# A helical minibinder against a Chryseobacterium DUF5655 protein

The surface that this 85-residue minibinder covered on the DUF5655 domain-containing protein from Chryseobacterium ran from a group of helices, past several loops, onto a patch of strands. Much of it was hydrophobic, with lysines and other polar residues around it. In the starting design, the binder's third helix made most of the contacts, while its second lay against the target's C-terminal helix.

Target sequence: METITQHQKQFQYAEAYISDMLMLKNIFLETQHLKKADHSFGLPFLLAKNDREVIAFASLIVNEKEKISFKIYDKNSMTEAEKRNFSSRAERYCRNNQTPNFQDPEQLKSSISSMISWLNTE

Starting binder: NNLSEKELAKIKEERRLKAYEKYFEESEEDEEEELSEEELLEEIKEIVKLIAIEEGEPISKENLEFLIIITYNGVILAKLFRRLQ

Structure prediction before any mutation:
């Protein structure tokens, strides 16, 4: 009888893909009480999932000092400790992160084309 | 109403090529001439619109605005990542 351990929520973490953008937009609009996305949406890079549902994401932003930072948007389902843990994971990911997909002309065109395709499949 | 669809497409293609050339000439080689944020945003809007036309599918105004935001954010971040090298 070894299943009598207390369960804590364990989130699954995954990289954000272009195919996630519309769903992440909806999370952003709900959590920020907005009708349209703005530049604070950033560039999503990491998801937190609970039971396959995305409940939060981390997004790269440029802060007021023109430095790279990130922001976390959550659906009010994380405790402060859980938010700190997700923030630590996002920070480690940013340190190890490769450059974004917008560095050269071919990557830029390909990324834009892919997003148009995904946005039109809604 | 006399401008043919082929002539209009050629004009759009020329504008697309100019936008690509301007954007990449600036980002490839020269750190001495930087576009302002507003100028870069306007260039990103034109590039996104031209690619959307090339894909041949209508895109809603809301989705176009969202795509412009994501693309702009990506370009700004890529420039900053490059400067950190």
């Amino acid at each position: 009888m070894e299943t009598i351990t207390q369960h804590q929520k364990q989130f699954q973490y995954a990289e954000a893909y272009i195919s996630d953008m519309l769903m992440l937009k909806n999370i952003f609009l709900e959590t920020q009480h907005l009708k349209k996305a703005d530049h604070s949406f950033g560039l999503p890079f990491l998801l937190a999932k609970n039971d396959r549902e995305v409940i939060a994401f981390a997004s790269l932003i440029v802060n007021e000092k023109e430095k790279i930072s990130f922001k976390i948007y959550d659906k009010n389902s994380m405790t402060e400790a859980e938010k700190r843990n997700f923030s630590s994971r996002a920070e480690r990911y940013c340190r190890n992160n490769q450059t974004p997909n917008f560095q050269d002309p071919e990557q830029l065109k390909s990324s834009i084309s892919s997003m148009i395709s995904w946005l039109n499949t809604e | 109403n006399n401008l043919s669809e082929k002539e209009l497409a050629k004009i759009k293609e020329e504008r697309r090529l100019k936008a690509y050339e301007k954007y990449f000439e600036e980002s490839e080689e020269d750190e001495e001439e930087e576009l302002s944020e507003e100028e870069l945003l306007e260039e990103i809007k034109e590039i996104v619109k031209l690619i959307a036309i090339e894909e041949g599918e209508p895109i809603s105004k809301e989705n176009l605005e969202f795509l412009i935001i994501i693309t702009y954010n990506g370009v700004i971040l890529a420039k900053l990542f490059r400067r950190l090298q």

Every structure and every effect on binding described here was computed by prediction, and none was measured. Each step made one or two swaps in the binder and was compared with the baseline, the best design up to that point.

## The strand patch and the C-terminal helix

Step 1 was Leu80Ala/Phe81Tyr, near the end of the binder's third helix. Leu80 had rested on target Val62 and Ile68, and Phe81 on target Leu60, Ile68 and Pro100. Predicted affinity rose, and both swaps entered the baseline. Both new residues kept hold of target Ile68, and the tyrosine also reached target Gln98. Less bulk at position 80 or a more polar ring beside the loop could have helped, but this step did not separate them.

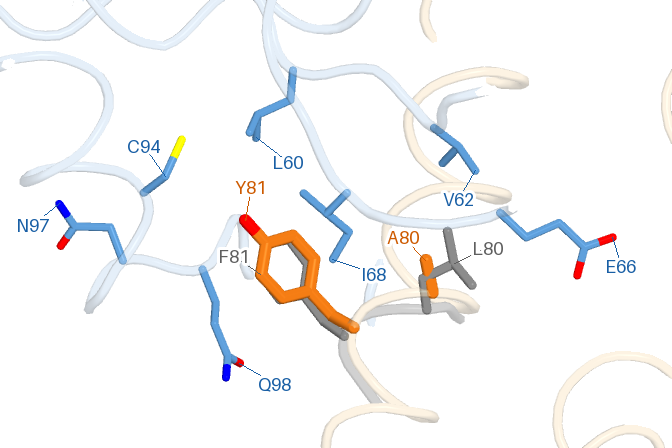
Leu80Ala/Phe81Tyr near target Val62, Ile68 and Gln98, with old side chains in gray, new ones in orange and target residues in blue. These views use one predicted model apiece and draw its polar contacts as dashes; the text goes by what most predictions agree on, which may be fewer bonds.

Step 2, Leu77Pro, replaced a third-helix leucine that nestled among target Leu43, Leu60, Ile61, Val62 and Ile68. The variant was a far poorer predicted binder and was dropped. It could not be placed reliably on the target. Proline lacks the backbone NH that a helix needs, so it probably distorted the helix as well as removing the leucine's packing.

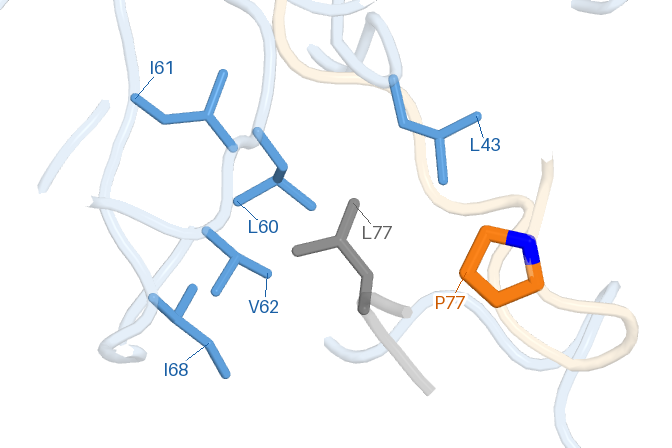
Leu77Pro, overlaid on the baseline pose, with target Leu43, Leu60, Ile61, Val62 and Ile68.

Step 3 made Ile51His/Thr71Ile. Ile51, on the second helix, had lain against target Lys109, Ile112 and Ile116, and Thr71, on the third, against target Ile112. Predicted affinity fell, so the baseline stood. Ile71 kept its neighbor, but His51 lost target Lys109, and the binder also lost the Glu54 salt bridge to that lysine and the Glu57 hydrogen bond to target Asn120. A polar ring may have fitted poorly against two isoleucines, though either swap could have been responsible.

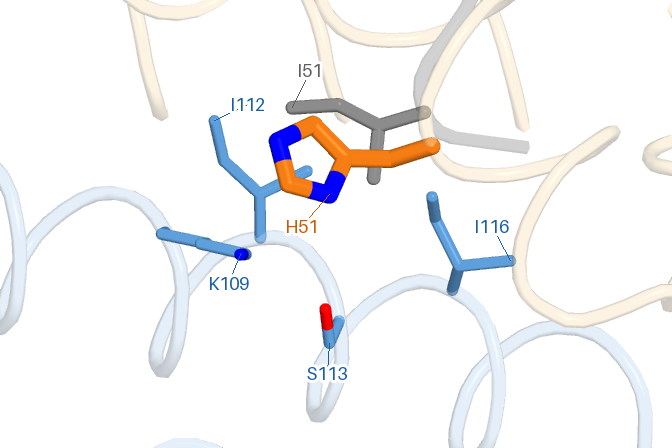
Ile51His beside target Lys109, Ile112, Ser113 and Ile116.

Step 4, Leu77Phe/Gln85Thr, changed the leucine on the strand patch and the binder's last residue, which had only grazed target Gln98. Predicted affinity fell sharply, and neither swap was kept. Phe77 stayed on the patch but lost target Ile68, Thr85 had no lasting partner, and binder Ala78 came away from target Phe102. The larger ring may have kept the helix from seating closely.

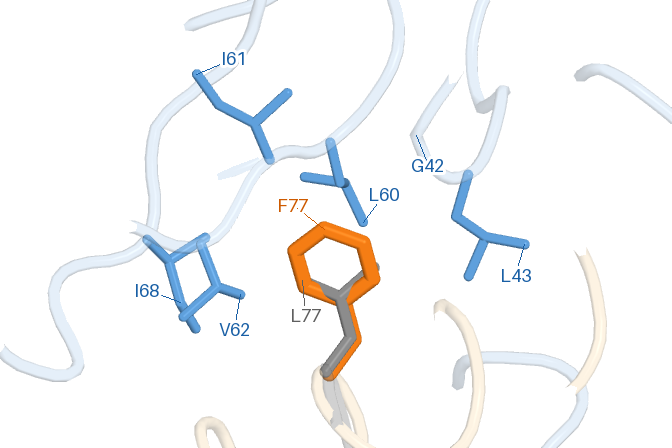
Leu77Phe among target Leu43, Leu60, Ile61, Val62 and Ile68.

Step 5 was Tyr20Arg/Leu77Phe, pairing the same strand-patch swap with one on the first helix, where Tyr20 had leaned on target Pro105 and Leu108. This was a much poorer predicted binder and was set aside. Arg20 made no consistent contact, and Phe77 this time lost target Ile61 and Val62. Two large losses sharing one swap suggested that a rigid ring fitted here less well than leucine, although Leu77Phe was never tried alone.

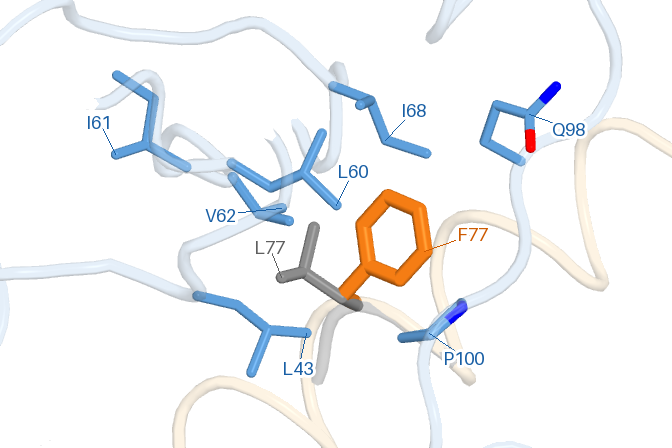
Leu77Phe with the target's strand patch and its loop residues Gln98 and Pro100.

## The end of the third helix

In step 6, Arg82Met/Arg83Lys replaced two arginines that had brushed target Gln103 and Glu66, respectively. Predicted affinity was about the same, and the baseline was retained. Met82 had no settled contact, while Lys83 formed a salt bridge with target Glu66. Elsewhere, binder Glu13 lost its bridge to target Lys109. The changes may have offset one another, or these ion pairs may have been worth little in competition with water.

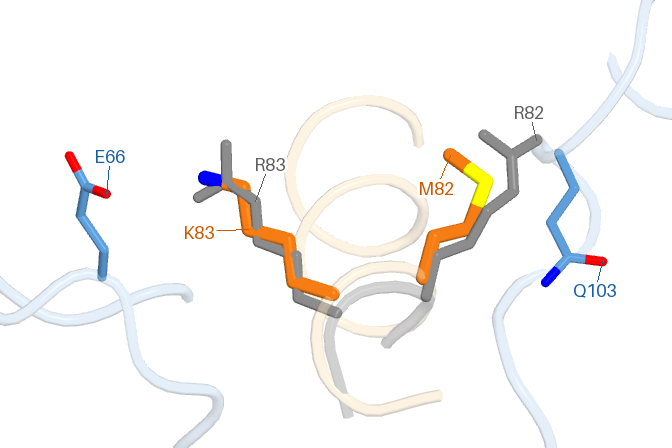
Arg82Met/Arg83Lys near target Gln103 and Glu66.

Step 7 made the single swap Leu84Gln, where the leucine had only skimmed target Ile68. The variant was neither a better nor a poorer predicted binder and was not adopted. Gln84 settled against that isoleucine, so the position apparently had no strict need for a hydrophobic residue.

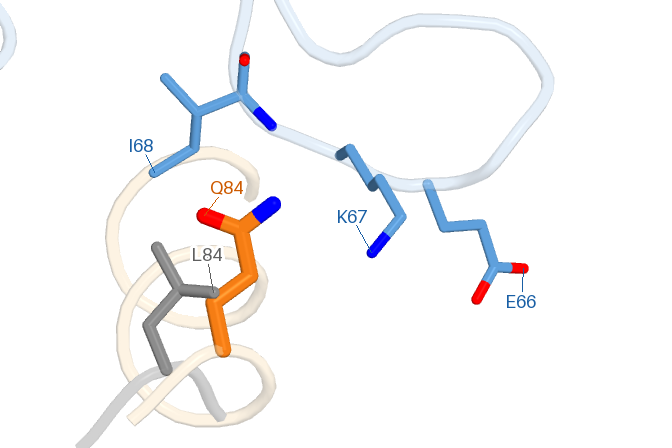
Leu84Gln beside target Glu66, Lys67 and Ile68.

## Along the third helix and the loop before it

Step 8 was Phe66Tyr/Tyr81Ser. Phe66 had sat among target Met21, Leu22, Lys25, Ala37 and Phe41, and Tyr81 against target Ile68 and Gln98. Predicted affinity fell a long way, and the pair was discarded. Tyr66 kept most of its packing and hydrogen-bonded to the backbone of target Met21. Ser81 bonded to the backbone of target Gln98 but gave up the ring's packing. That loss, the cost of burying a hydroxyl at position 66, or both may have outweighed the new hydrogen bonds.

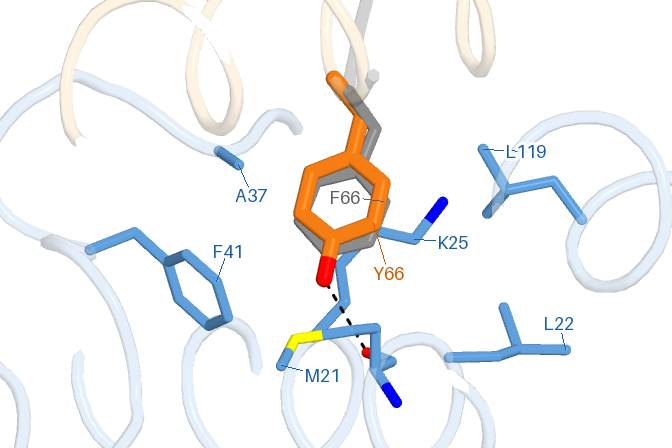
Phe66Tyr among target Met21, Leu22, Lys25, Ala37, Phe41 and Leu119.

Step 9, Ile59Tyr, lay in the loop before the third helix, where the isoleucine had made glancing contact with target Ile116, Leu119 and Asn120. Predicted affinity held steady, and isoleucine stayed. The tyrosine only just reached target Asn120, which suggested that neither side chain buried much surface.

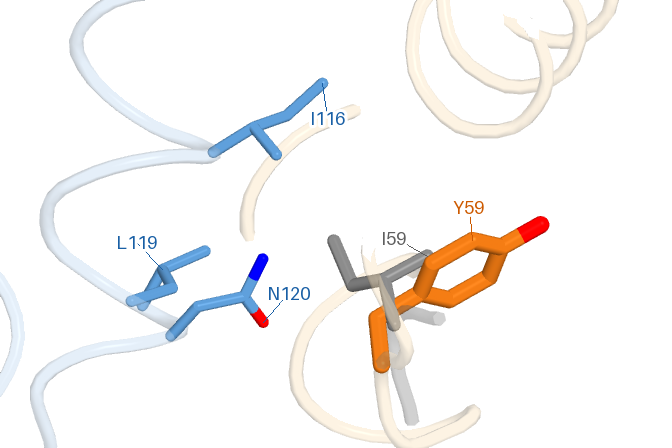
Ile59Tyr near target Ile116, Leu119 and Asn120.

Step 10 was Ile70Val, in a residue that had touched target Met21, Phe41 and Met115. It gave a comparable predicted binder, leaving the baseline as it was. Valine lost target Met21 but held the others, so a slightly smaller branched side chain seemed to suffice.

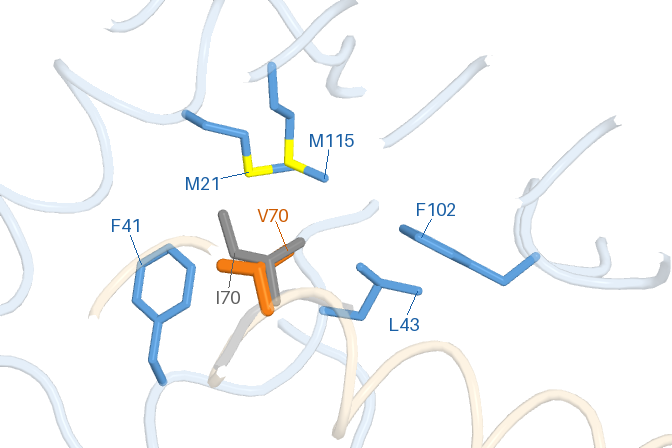
Ile70Val with target Met21, Phe41, Leu43, Phe102 and Met115.

Step 11 introduced Glu65Gln/Ile76Trp. Glu65 had formed a salt bridge with target Lys36, and Ile76 had rested on target Val62. The result was a poorer predicted binder, which was not kept. Gln65 only brushed target Lys36 and Ala37, and Trp76 found no partner beyond target Val62. The lost charge pair was a plausible cause, but the bulk of tryptophan could not be excluded.

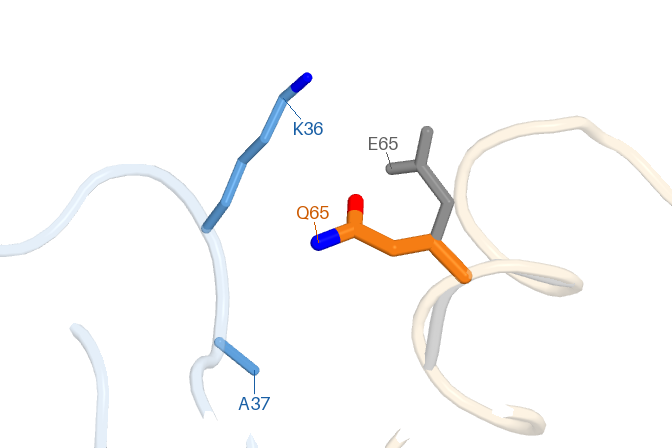
Glu65Gln beside target Lys36 and Ala37.

Step 12, Ile51Ser/Leu77Lys, changed both the isoleucine lying on target Lys109, Ile112 and Ile116 and the leucine on the strand patch. Predicted affinity fell steeply, and the baseline stood. No dependable arrangement of the complex emerged. Serine presumably left hydrophobic surface uncovered while lysine brought a charge into a nonpolar site, though their shares were unknown.

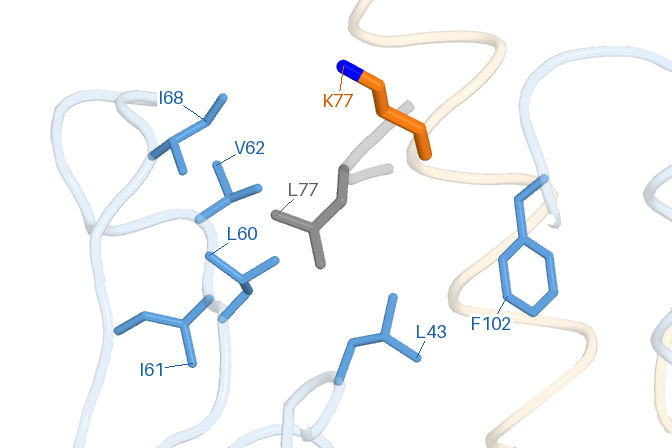
Leu77Lys, overlaid on the baseline pose, with target Leu43, Leu60, Val62, Ile68 and Phe102.

Step 13 made Leu67Ile/Leu84Gln. Leu67 had lain against target Met115 and Ile116, and Leu84 at the fringe of target Ile68. This was a better predicted binder and became the baseline. Ile67 kept both neighbors and added target Leu119, while Gln84 made only slight contact with target Ile68. Since Leu84Gln alone had been neutral on the same baseline, the gain probably came from isoleucine's branching, which may have matched the target helix more closely.

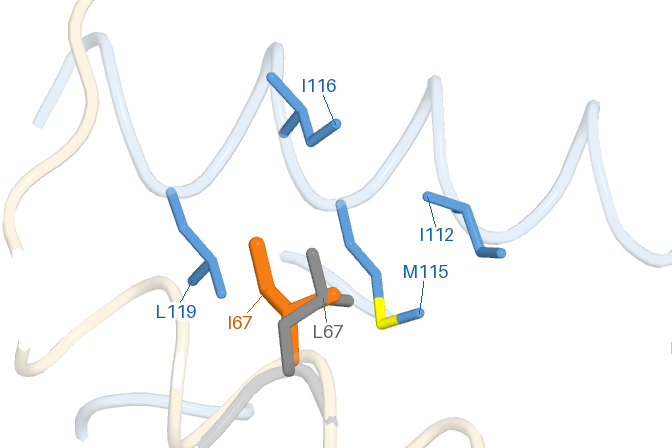
Leu67Ile against target Ile112, Met115, Ile116 and Leu119.

Step 14, Tyr81Phe, removed the hydroxyl from a ring that now touched target Ile68, Thr99 and Pro100. Predicted affinity was essentially unchanged, and tyrosine remained. Phenylalanine made the same contacts, so the hydroxyl seemed dispensable. This hinted that Leu80Ala had mattered more in step 1, although the background had since changed.

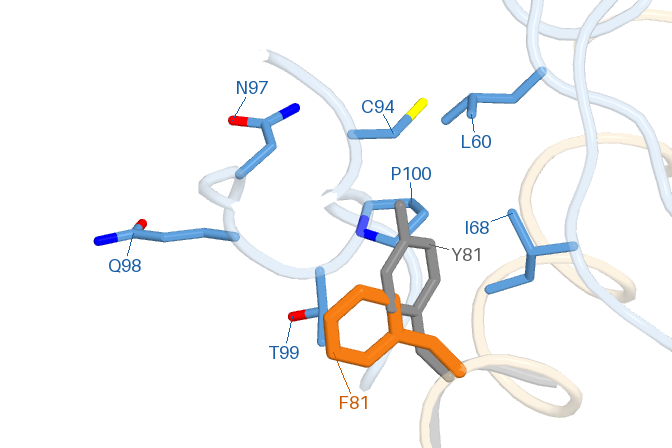
Tyr81Phe near target Ile68, Gln98, Thr99 and Pro100.

## The first helix and the charged rim

Step 15 was Glu21Gly/Arg83Tyr. On the binder's first helix, Glu21 had rested on target Pro105, while Arg83 in this baseline formed a salt bridge with target Glu66. The variant was a far poorer predicted binder and was dropped. Its position on the target was too uncertain for contacts to explain the result. Glycine may have loosened the first helix, and tyrosine could not have kept the ion pair.

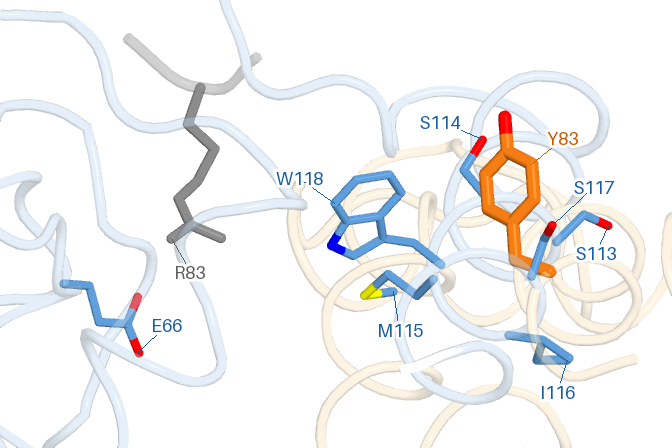
Arg83Tyr, overlaid on the baseline pose, with target Glu66 and the target stretch from Ser113 to Trp118.

Step 16, Glu13Leu, replaced a first-helix glutamate that had both lain along target Lys109 and formed a salt bridge with it. Predicted affinity rose, and the swap joined the baseline. Leu13 still lay against the lysine, and elsewhere binder Glu37 gained a hydrogen bond to target His39. Leucine favors helices and probably suited the lysine's hydrocarbon stem, while binder Glu54 still paired with its charge.

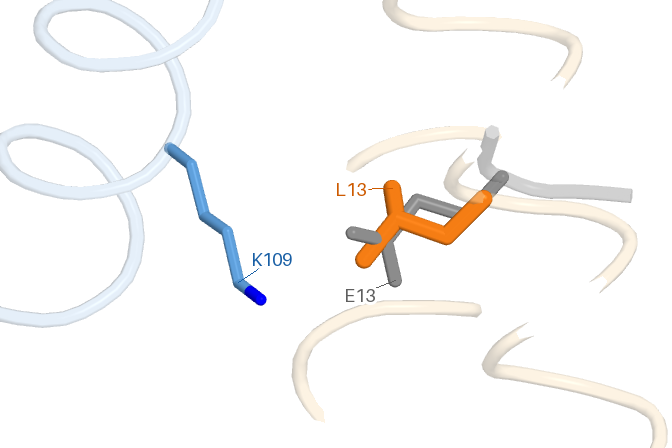
Glu13Leu beside target Lys109.

## The pocket by target Met21

Step 17 was Phe66Asp, at the ring seated among target Met21, Lys25, Ala37 and Phe41. Predicted affinity fell, so phenylalanine stayed. Asp66 made a salt bridge with target Lys25 but lost the other neighbors, and binder Asn73 lost its hydrogen bond to the backbone of target His39. The ion pair apparently did not repay the missing hydrophobic packing.

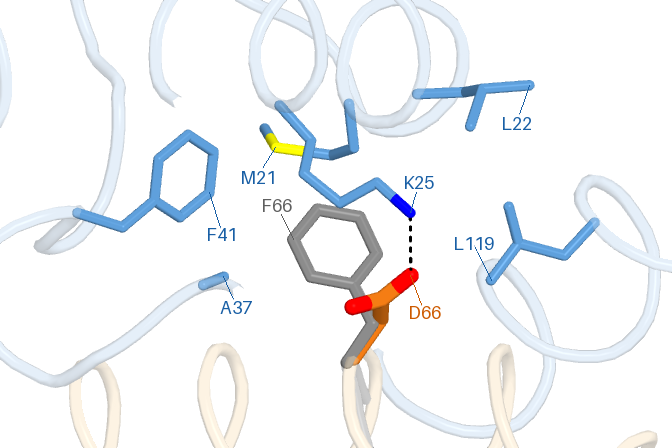
Phe66Asp with target Met21, Lys25, Ala37 and Phe41.

## The interface as a whole

The best design was that of step 16, carrying Glu13Leu/Leu67Ile/Leu80Ala/Phe81Tyr/Leu84Gln. It was a far better predicted binder than the start, and its interface was modelled with confidence.

Final binder: NNLSEKELAKIKLERRLKAYEKYFEESEEDEEEELSEEELLEEIKEIVKLIAIEEGEPISKENLEFIIIITYNGVILAKAYRRQQ

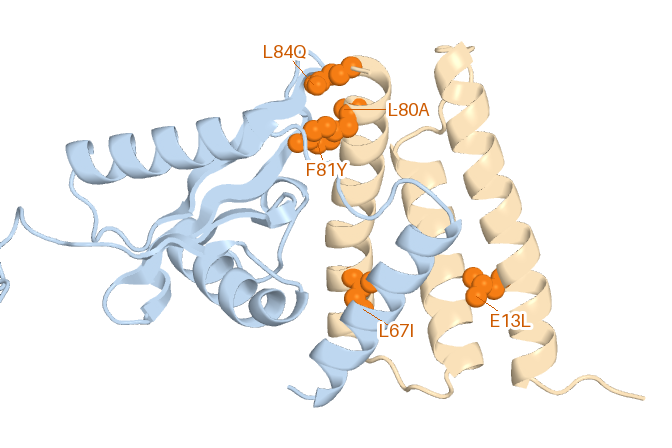
The final complex, with the target in pale blue, the binder in pale orange and the side chains that differ from the start as orange spheres.

The predictions favored a binder that matched this target's hydrophobic surfaces in shape as well as chemistry. On the strand patch, that meant leucine at binder position 77, since every variant with proline, phenylalanine or lysine there fared much worse. Nearby, they favored a small residue at 80 together with an aromatic ring at 81, with or without a hydroxyl. Against the target's helices, the preferred binder residues were Phe66, Ile67, Ile51 and either isoleucine or valine at 70, with Leu13 lying along target Lys109.

Around that core, the best design kept binder Glu54, Glu62 and Glu65 opposite target Lys109, Lys25 and Lys36, respectively. Binder positions 59, 82 and 84 tolerated the swaps tried, as did 83 when it stayed positive. The predictions argued against trading core packing for a salt bridge or hydrogen bond. Less certainly, because the swaps came in pairs, they also disfavored polar residues at binder position 51, arginine at 20, glycine at 21, tryptophan at 76 and loss of the charge at 65 or 83.